Target, cysteine dioxygenase from Lachnellula: MKSYTSDPAHWSRFAHIDPSKQYTRNLVYSVPGVFNLLLLVWNPGKESPVHDHADAHCLMKIMKGSLVESRFAIPSRPGEQGPLLQTARKEFGSDQVTYMADVLGLHAISNPHPTEHAMSLHLYTPPNAALRGCNVYDMRNGEVRHVRQDMYDSVGGRVGM

Starting binder: MDEEELFKEFLKSLVKKLKKISKKNKEFRKKLAEIAAENSDHAEKGASYLIDFIIANAVGMFDDEEFREEAEESYEEYMKELKERLSK

The predicted pose of the binder on its target:
Amino acid sequence: MKSYTSDPAHWSRFAHIDPSKQYTRNLVYSVPGVFNLLLLVWNPGKESPVHDHADAHCLMKIMKGSLVESRFAIPSRPGEQGPLLQTARKEFGSDQVTYMADVLGLHAISNPHPTEHAMSLHLYTPPNAALRGCNVYDMRNGEVRHVRQDMYDSVGGRVGM
Amino acid sequence: MDEEELFKEFLKSLVKKLKKISKKNKEFRKKLAEIAAENSDHAEKGASYLIDFIIANAVGMFDDEEFREEAEESYEEYMKELKERLSK
């Protein structure tokens, strides 16, 4: 397995920064019904909400910097059982991969670096969140909200599309 | 099933899906078979190689007419099946 390593030339054109957001979601490629491939660019000190994956699977590979994944149990009665229960926390560096699916719970991703961006590739299959959204949870009280995931900061490297 | 076994089973499923949309691309299918063999022992390493392989080939795939045609055909088949299920 010597043919491919992470090469910035393959993905850097998809990496767009927006300082007004926690992170950007850049759609690299989509095969409808099969998968979506996104590049996320995480601003320093920023994070995702705690979320599920809409009955889909996610691979996350760190392309630049480091990211922290915090995992949580899905509450059986959202908003009625207090703060979410954290079940794991792990830091991932460049070229490391994590796998996530709803059977494993919820997660949030954060870039703890005070000044540097982090970047990750996310493969979602099937691309359910893009079609029907996903649930986000409030870590402090376990309340749940449904959010859309069909909007991107760039598509195929182009902003504004 | 523990997390590592779930990860391995997921990668097997993903490789199978990718094979379905690359029927005419023999080189791409050979690489998928190599990734599947690697996954048998090391899911994280297999996934890392698969992601690098996909992104490297996705850039080339945007320029590959045969792959685009296969992906469009797969999408059209999926939409036909969805319409049929919704009309029943």
């Amino acid at each position: 397995m010597k043919s491919y390593t992470s090469d910035p030339a393959h993905w850097s054109r998809f990496a767009h920064i927006d300082p007004s957001k926690q992170y950007t979601r850049n759609l690299v490629y989509s095969v409808p019904g099969v998968f979506n491939l996104l590049l996320l660019v995480w601003n320093p000190g920023k994070e995702s909400p705690v979320h599920d994956h809409a009955d889909a699977h996610c691979l996350m590979k760190i392309m630049k910097g480091s990211l922290v994944e915090s995992r949580f149990a899905i509450p059986s009665r959202p908003g009625e059982q207090g703060p979410l229960l954290q079940t794991a926390r792990k830091e991932f560096g460049s070229d490391q991969v994590t796998y996530m699916a709803d059977v494993l719970g919820l997660h949030a991703i954060s870039n703890p670096h005070p000044t540097e961006h982090a970047m990750s590739l996310h493969l979602y299959t099937p691309p359910n969140a893009a079609l029907r959204g996903c649930n986000v949870y409030d870590m402090r009280n376990g309340e749940v909200r449904h959010v859309r995931q069909d909007m991107y900061d760039s598509v195929g490297g182009r902003v504004g599309m | 099933m523990d997390e590592e076994e779930l990860f391995k089973e997921f990668l097997k499923s993903l490789v199978k899906k990718l094979k379905k949309i690359s029927k005419k691309n023999k080189e791409f299918r050979k690489k998928l078979a190599e990734i599947a063999a690697e996954n048998s022992d090391h899911a994280e390493k297999g996934a890392s190689y698969l992601i690098d392989f996909i992104i490297a080939n996705a850039v080339g795939m945007f320029d590959d007419e045969e792959f685009r045609e296969e992906a469009e055909e797969s999408y059209e088949e999926y939409m036909k099946e969805l319409k049929e299920r919704l009309s029943k």

Every complex described here was modelled, and every binding outcome is a prediction from those models rather than a measurement.

Round 1 changed binder Ala56 to Ile and Met79 to Phe, and the result was predicted to bind far more weakly than the starting design. In helix 3, Ala56 had rested against target Tyr4 and His10, whereas Ile reached only Tyr4. Position 79, in helix 4, had no lasting contact in either form. The binder shifted, losing hydrogen bonds to target Thr125 and Ser6 and its packing on Tyr29. Neither change could be blamed individually, and the starting design remained the baseline.

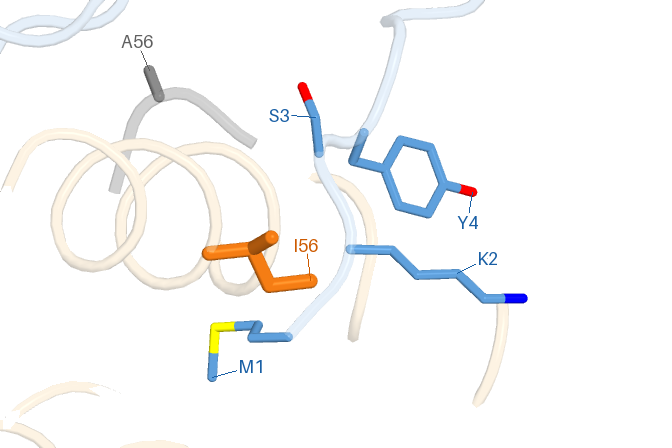
Ala56 to Ile near target Met1, Lys2, Ser3 and Tyr4, with the old binder overlaid on the new pose, the old side chain gray, the new one orange and target residues blue. Dashes in these pictures mark polar contacts in a single prediction; the text follows the consensus of the predictions, so the two can differ.

Round 2 combined Ile55 to Leu, Ala56 to Ile and Ser87 to Lys, with a positive predicted effect. Leu55 kept the helix 3 contacts with target His10, Trp11 and Leu121 but traded Val28 for Leu37, and neighbouring binder Ile54 gained target Leu123. Leucine branches farther from the backbone than isoleucine, which may have suited this largely nonpolar patch. Ile56 lay against His10, while position 87, in the tail, stayed clear of the target. Credit could not be divided, but Ile56 was evidently acceptable in this company. All three changes entered the baseline.

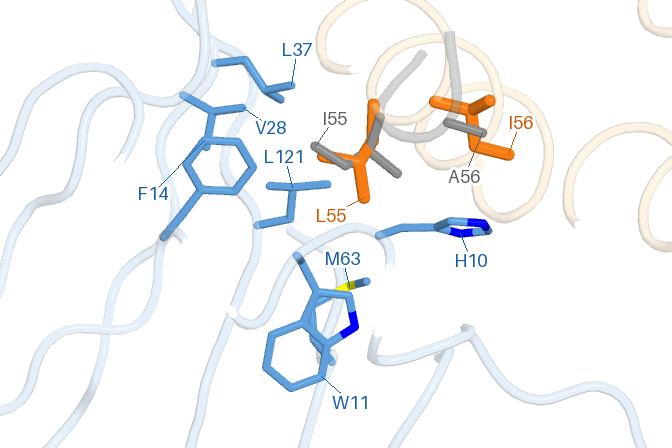
Ile55 to Leu and Ala56 to Ile beside target His10, Trp11, Val28, Leu37 and Leu121.

In round 3, binder Ala71 to Val was predicted to be severely damaging and was discarded. Neither side chain held a contact with the target, yet the pose moved, and binder Ile54 and Phe62 lost target Leu123 and Tyr29. Valine is bulkier and less comfortable in a helix than alanine, so it may have disturbed how helix 4 sat within the binder.

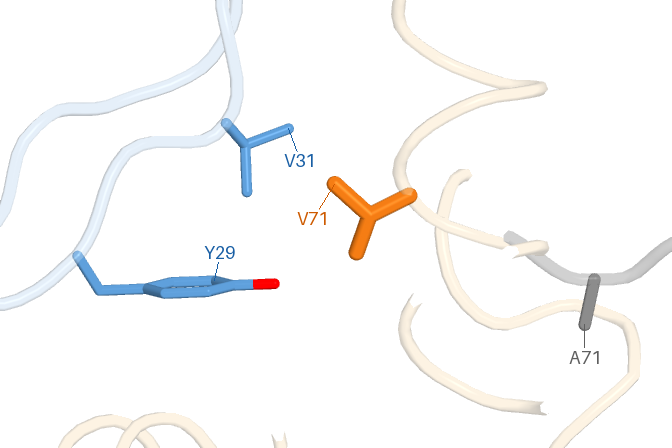
Ala71 to Val near target Tyr29 and Val31, with the old binder overlaid on the new pose.

Round 4 paired Ala47 to Gly with Ile54 to Leu, and the predicted effect was strongly negative. In the baseline, these helix 3 residues had covered target Leu59, and Phe35 and Leu123, respectively. The variant could not be placed reliably, so its contacts were unknown. Glycine might have loosened the helix, or leucine might have fitted poorly. Neither was kept.

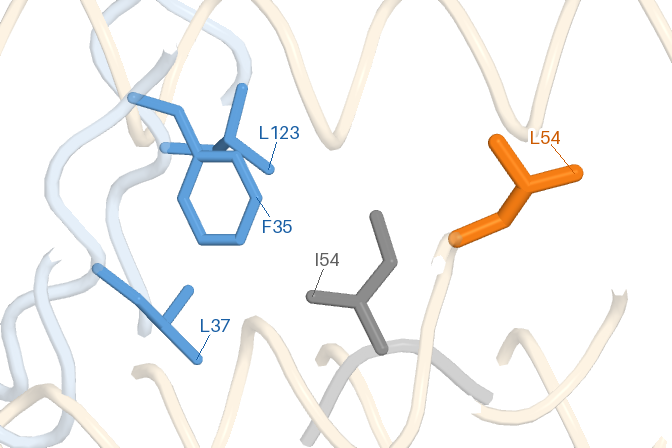
Ile54 to Leu near target Phe35, Leu37 and Leu123, with the variant overlaid on the earlier pose.

With Leu14 to Ala and Phe62 to Met, the round 5 binder was predicted to bind much more weakly. Shortening position 14 in helix 1 removed its contact with target Leu123. In helix 3, Phe62 had lain against target Tyr29, but Met only grazed Arg13, Val28 and Gly156. New contacts elsewhere apparently could not make up for the lost nonpolar packing, and the baseline stood.

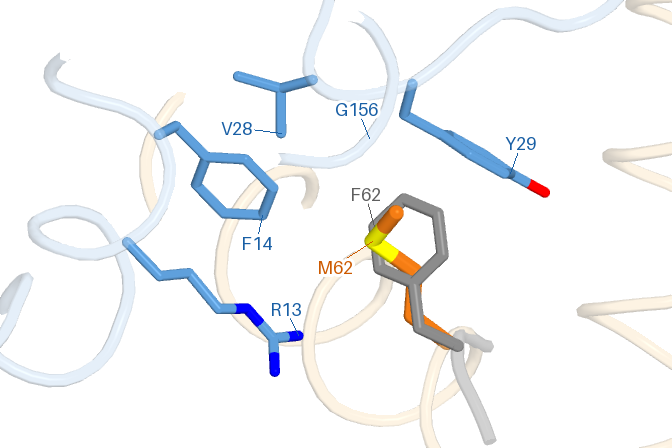
Phe62 to Met among target Arg13, Phe14, Val28, Tyr29 and Gly156.

Round 6 tried Ser48 to His with Arg85 to Lys, a pair predicted to be highly damaging and therefore dropped. Ser48, in helix 3, had hydrogen bonded to target Lys61 and sat close against it, while Arg85, in helix 4, had touched target Tyr4. No trustworthy arrangement emerged for the variant. A histidine ring may have been too large for the serine's place, although this was not tested alone.

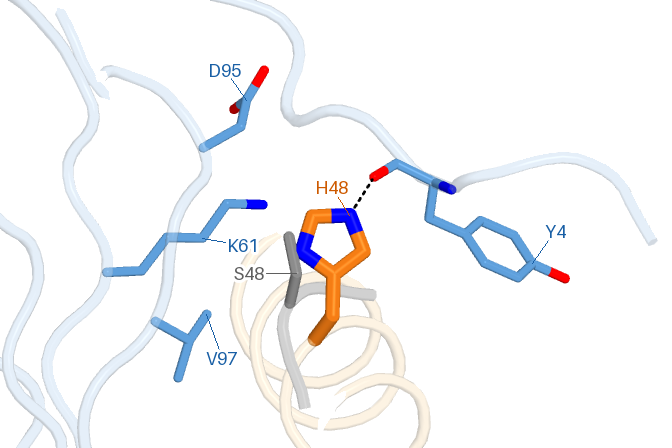
Ser48 to His near target Tyr4, Lys61, Asp95 and Val97.

Round 7 made binder Met79 to Phe by itself, and the design was predicted to bind more weakly. Again neither residue had a stable target contact, and again the binder shifted, giving up packing on target Val34, Leu123 and Tyr29. A rigid ring replacing a flexible chain may have acted indirectly, and may also have contributed in round 1. Met79 stayed.

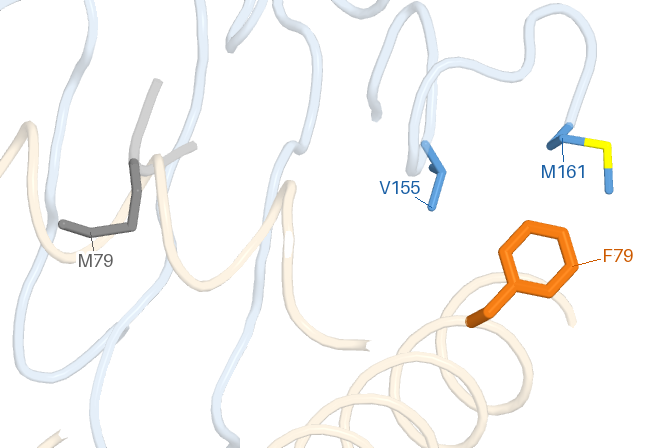
Met79 to Phe near target Val155 and Met161, with the old binder overlaid on the new pose.

In round 8, Lys17 to Phe together with Arg85 to Val was predicted to be advantageous. Position 17 in helix 1 exchanged a hydrogen bond to target Thr125 for packing on Val34, and position 85 moved from target Tyr4 to His57. Binder Tyr75 and Tyr78 also gained Val34, and Asp63 formed a backbone hydrogen bond with target Tyr29, although binder Leu14 and Ile54 lost Leu123 and Ile21 lost Val34. Replacing long, charged side chains with nonpolar ones may have helped helices 1 and 4 settle onto the target. Both changes joined the baseline.

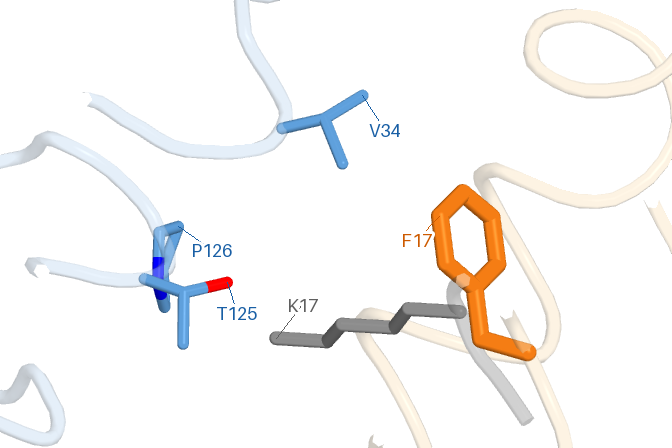
Lys17 to Phe beside target Val34, Thr125 and Pro126.

Binder Tyr75 to Phe, in round 9, was predicted to be tolerated, with essentially no change in binding. Either ring lay against target Gly33 and Val34, suggesting that the ring mattered more than the hydroxyl at this stage. Binder Asp63 lost its hydrogen bonding to target Tyr29 without evident cost. With no gain, Tyr75 was retained.

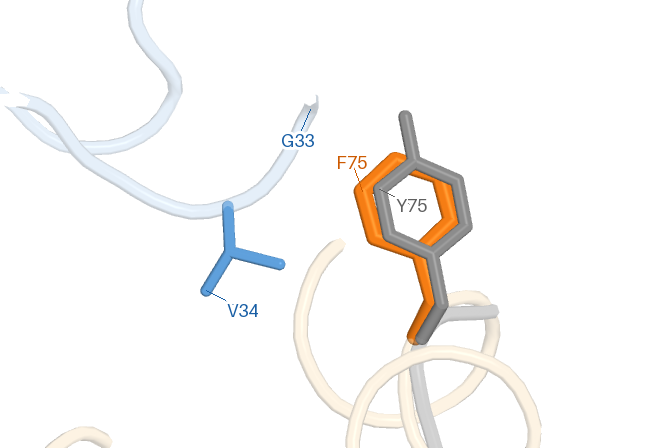
Tyr75 to Phe beside target Gly33 and Val34.

Round 10 changed Tyr49 to Ala and Tyr78 to Leu, and the predicted effect was negative. Tyr49, in helix 3, had leaned on target Tyr4, which Ala hardly reached. Tyr78, in helix 4, had packed against target Val34 and hydrogen bonded to Thr125, whereas Leu only brushed them and had no hydroxyl to offer. Binder Asp52 also lost a hydrogen bond to target Ser6. The smaller side chains probably left these surfaces poorly covered, and both tyrosines stayed.

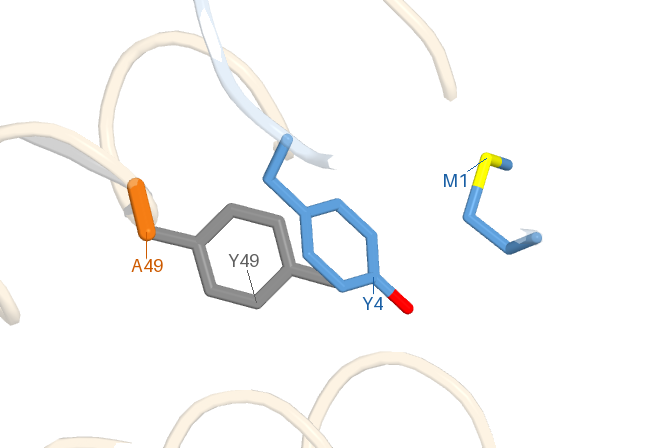
Tyr49 to Ala near target Met1 and Tyr4.

Round 11 made binder Val59 to Pro, and this design was predicted to bind more tightly. Val59 had scarcely touched target Arg13, but Pro packed against Tyr29. Binder Tyr75 gained a hydrogen bond to the backbone of target Gly33, while Phe62 and Asp63 lost backbone hydrogen bonds with Tyr29. Proline often disrupts helices, but its ring can sit well against an aromatic face, and that may have outweighed the cost in this part of helix 3. Pro59 was carried forward.

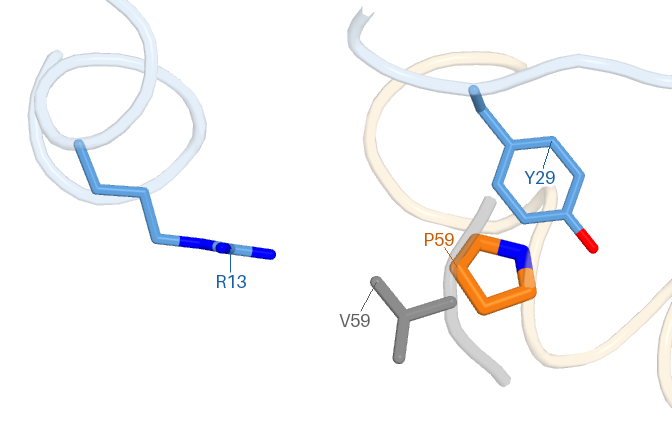
Val59 to Pro near target Arg13 and Tyr29.

In round 12, binder Glu72 to Leu was predicted to be damaging and was not adopted. This helix 4 position had no persistent target contact before or after. Nevertheless, binder Pro59 lost target Tyr29, and Tyr75 lost its bond to the Gly33 backbone. The effect appeared indirect, and the contacts did not reveal its cause.

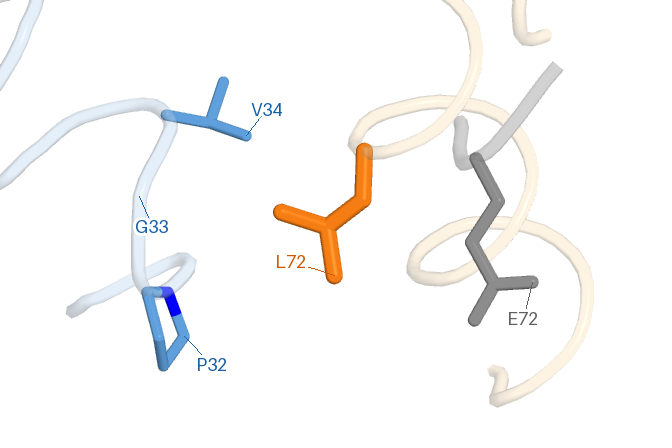
Glu72 to Leu near target Pro32, Gly33 and Val34.

Round 13 introduced Glu34 to Asp and Phe62 to Asp, giving a binder predicted to bind more weakly. Position 34, in helix 2, lost only a faint touch on target Met1 and Tyr4. Phe62 had by now been nestled among target Tyr29, Val31 and Phe35, and Asp replaced that packing with a hydrogen bond to Tyr29. As in round 5, the result suggested that this nonpolar site preferred an aromatic ring, though neither round isolated it. The baseline was unchanged.

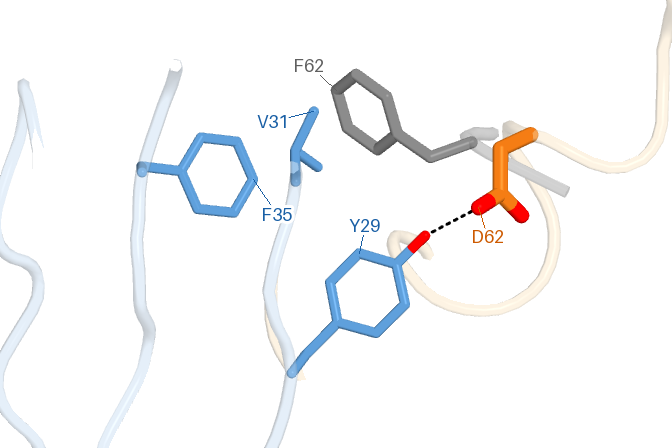
Phe62 to Asp beside target Tyr29, Val31 and Phe35.

Round 14 brought together Glu44 to Ala, Met79 to Phe and Leu86 to Glu, with a negative predicted effect. Glu44, in helix 3, had lain across target Val97, and Ala made only marginal contact. Position 79 now touched target Pro126 as either residue, and position 86 likewise kept His57, though Glu placed a charge there. Binder Tyr75 lost its bond to target Gly33. The cost could not be assigned to one change, and none was kept.

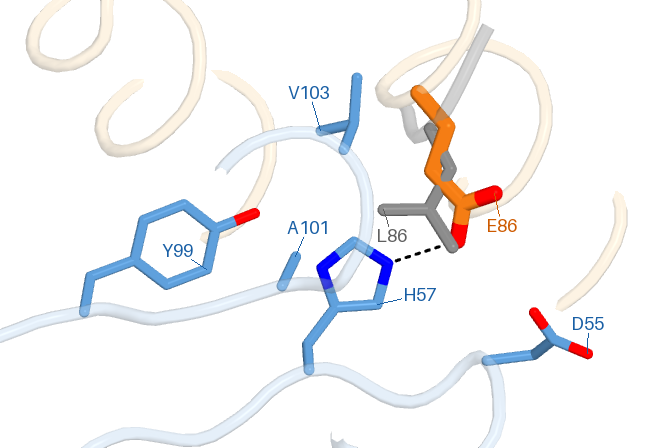
Leu86 to Glu near target Asp55, His57, Tyr99, Ala101 and Val103.

In round 15, Glu44 to Ala alone was predicted to be very damaging, so Glu44 remained. Ala again fell short of target Val97, and binder Leu82 lost a backbone hydrogen bond with target His57. Glutamate's methylene groups can pack against a nonpolar neighbour, so its length may have been what counted. The contacts did not explain why round 14, which included this change, had a milder predicted loss.

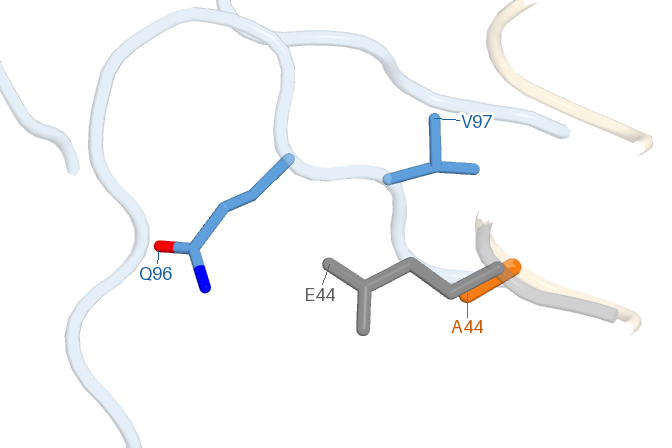
Glu44 to Ala beside target Gln96 and Val97.

The round 16 design, with Glu3 to Leu and Glu34 to Gln, was predicted to bind more weakly and was set aside. In helix 1, Leu3 preserved the packing on target Leu104 but could not form the salt bridge Glu3 had made with target Arg71. Gln34 lost the slight contact with target Met1 and Tyr4. The missing charge pair was the likelier cause, although both rounds that altered Glu34 had negative predicted effects.

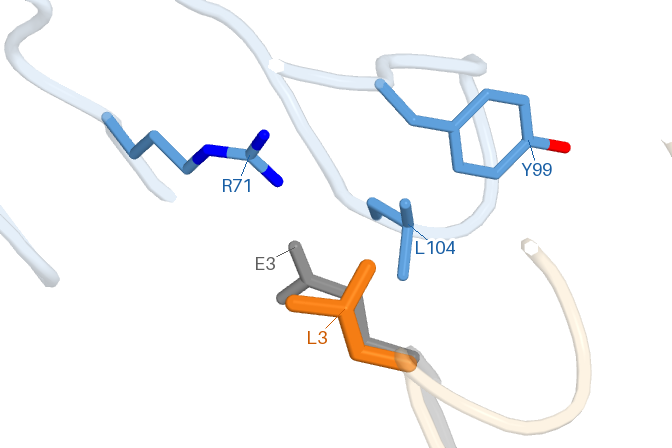
Glu3 to Leu near target Arg71, Tyr99 and Leu104.

For binder Ala33 to Lys, in round 17, the predicted effect was neutral. This helix 2 position did not engage the target with either side chain, so the lysine probably faced solvent. Ala33 was kept.

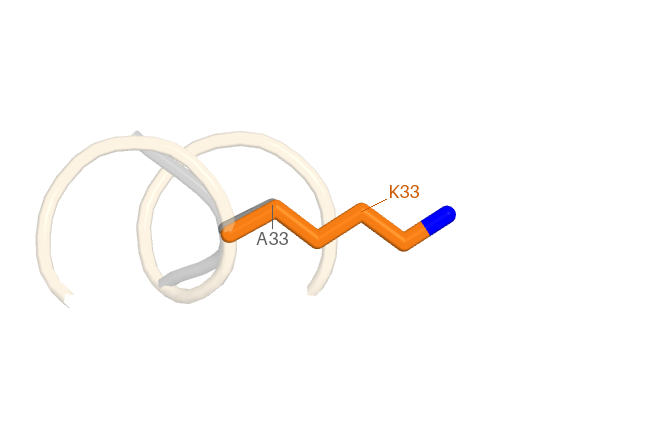
Ala33 to Lys, with no target residue close enough to be drawn.

The best design overall was the baseline from round 11, carrying Lys17 to Phe, Ile55 to Leu, Ala56 to Ile, Val59 to Pro, Arg85 to Val and Ser87 to Lys. It was predicted to bind far more tightly than the start, and its interface was modelled with confidence.

Final binder: MDEEELFKEFLKSLVKFLKKISKKNKEFRKKLAEIAAENSDHAEKGASYLIDFILINAPGMFDDEEFREEAEESYEEYMKELKEVLKK

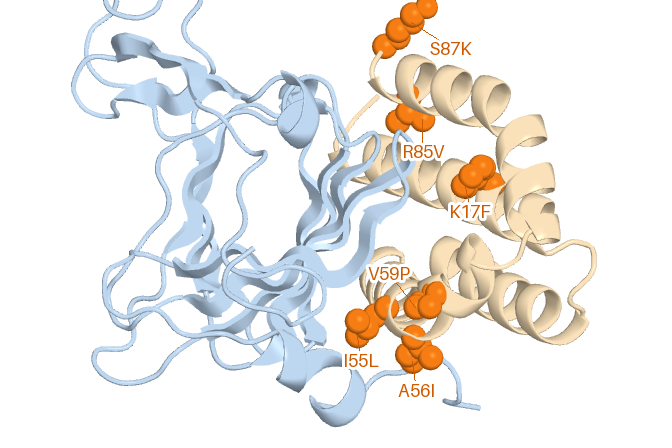
The whole final complex, with the target pale blue, the binder pale orange and side chains that differ from the start as orange spheres.

For this target, the predictions favored broad nonpolar coverage centred on binder helix 3. Ala47, Ile51, Ile54, Leu55 and Ile56 covered the surface formed by target Leu59, Leu37, Leu121, Phe35, His10 and Trp11, while Pro59 and aromatic Phe62 met target Tyr29. On the flanks, binder Phe7 and Phe10 lay on target Tyr99, Phe17 and Tyr75 on Val34, Tyr49 on Tyr4, and Leu82, Val85 and Leu86 on His57. The favored polar residues had specific partners: binder Glu3 with target Arg71, small Ser48 and acidic Asp52 with Lys61, and Tyr78 with Thr125. Position 44 needed a side chain long enough to reach target Val97.

Single changes argued against Ala at binder position 44, Val at 71, Leu at 72 and Phe at 79, so even residues with little target contact could matter. Combined changes gave less certain warnings against removing the rings at 49, 62 and 78, enlarging Ser48 or losing the charge at position 3.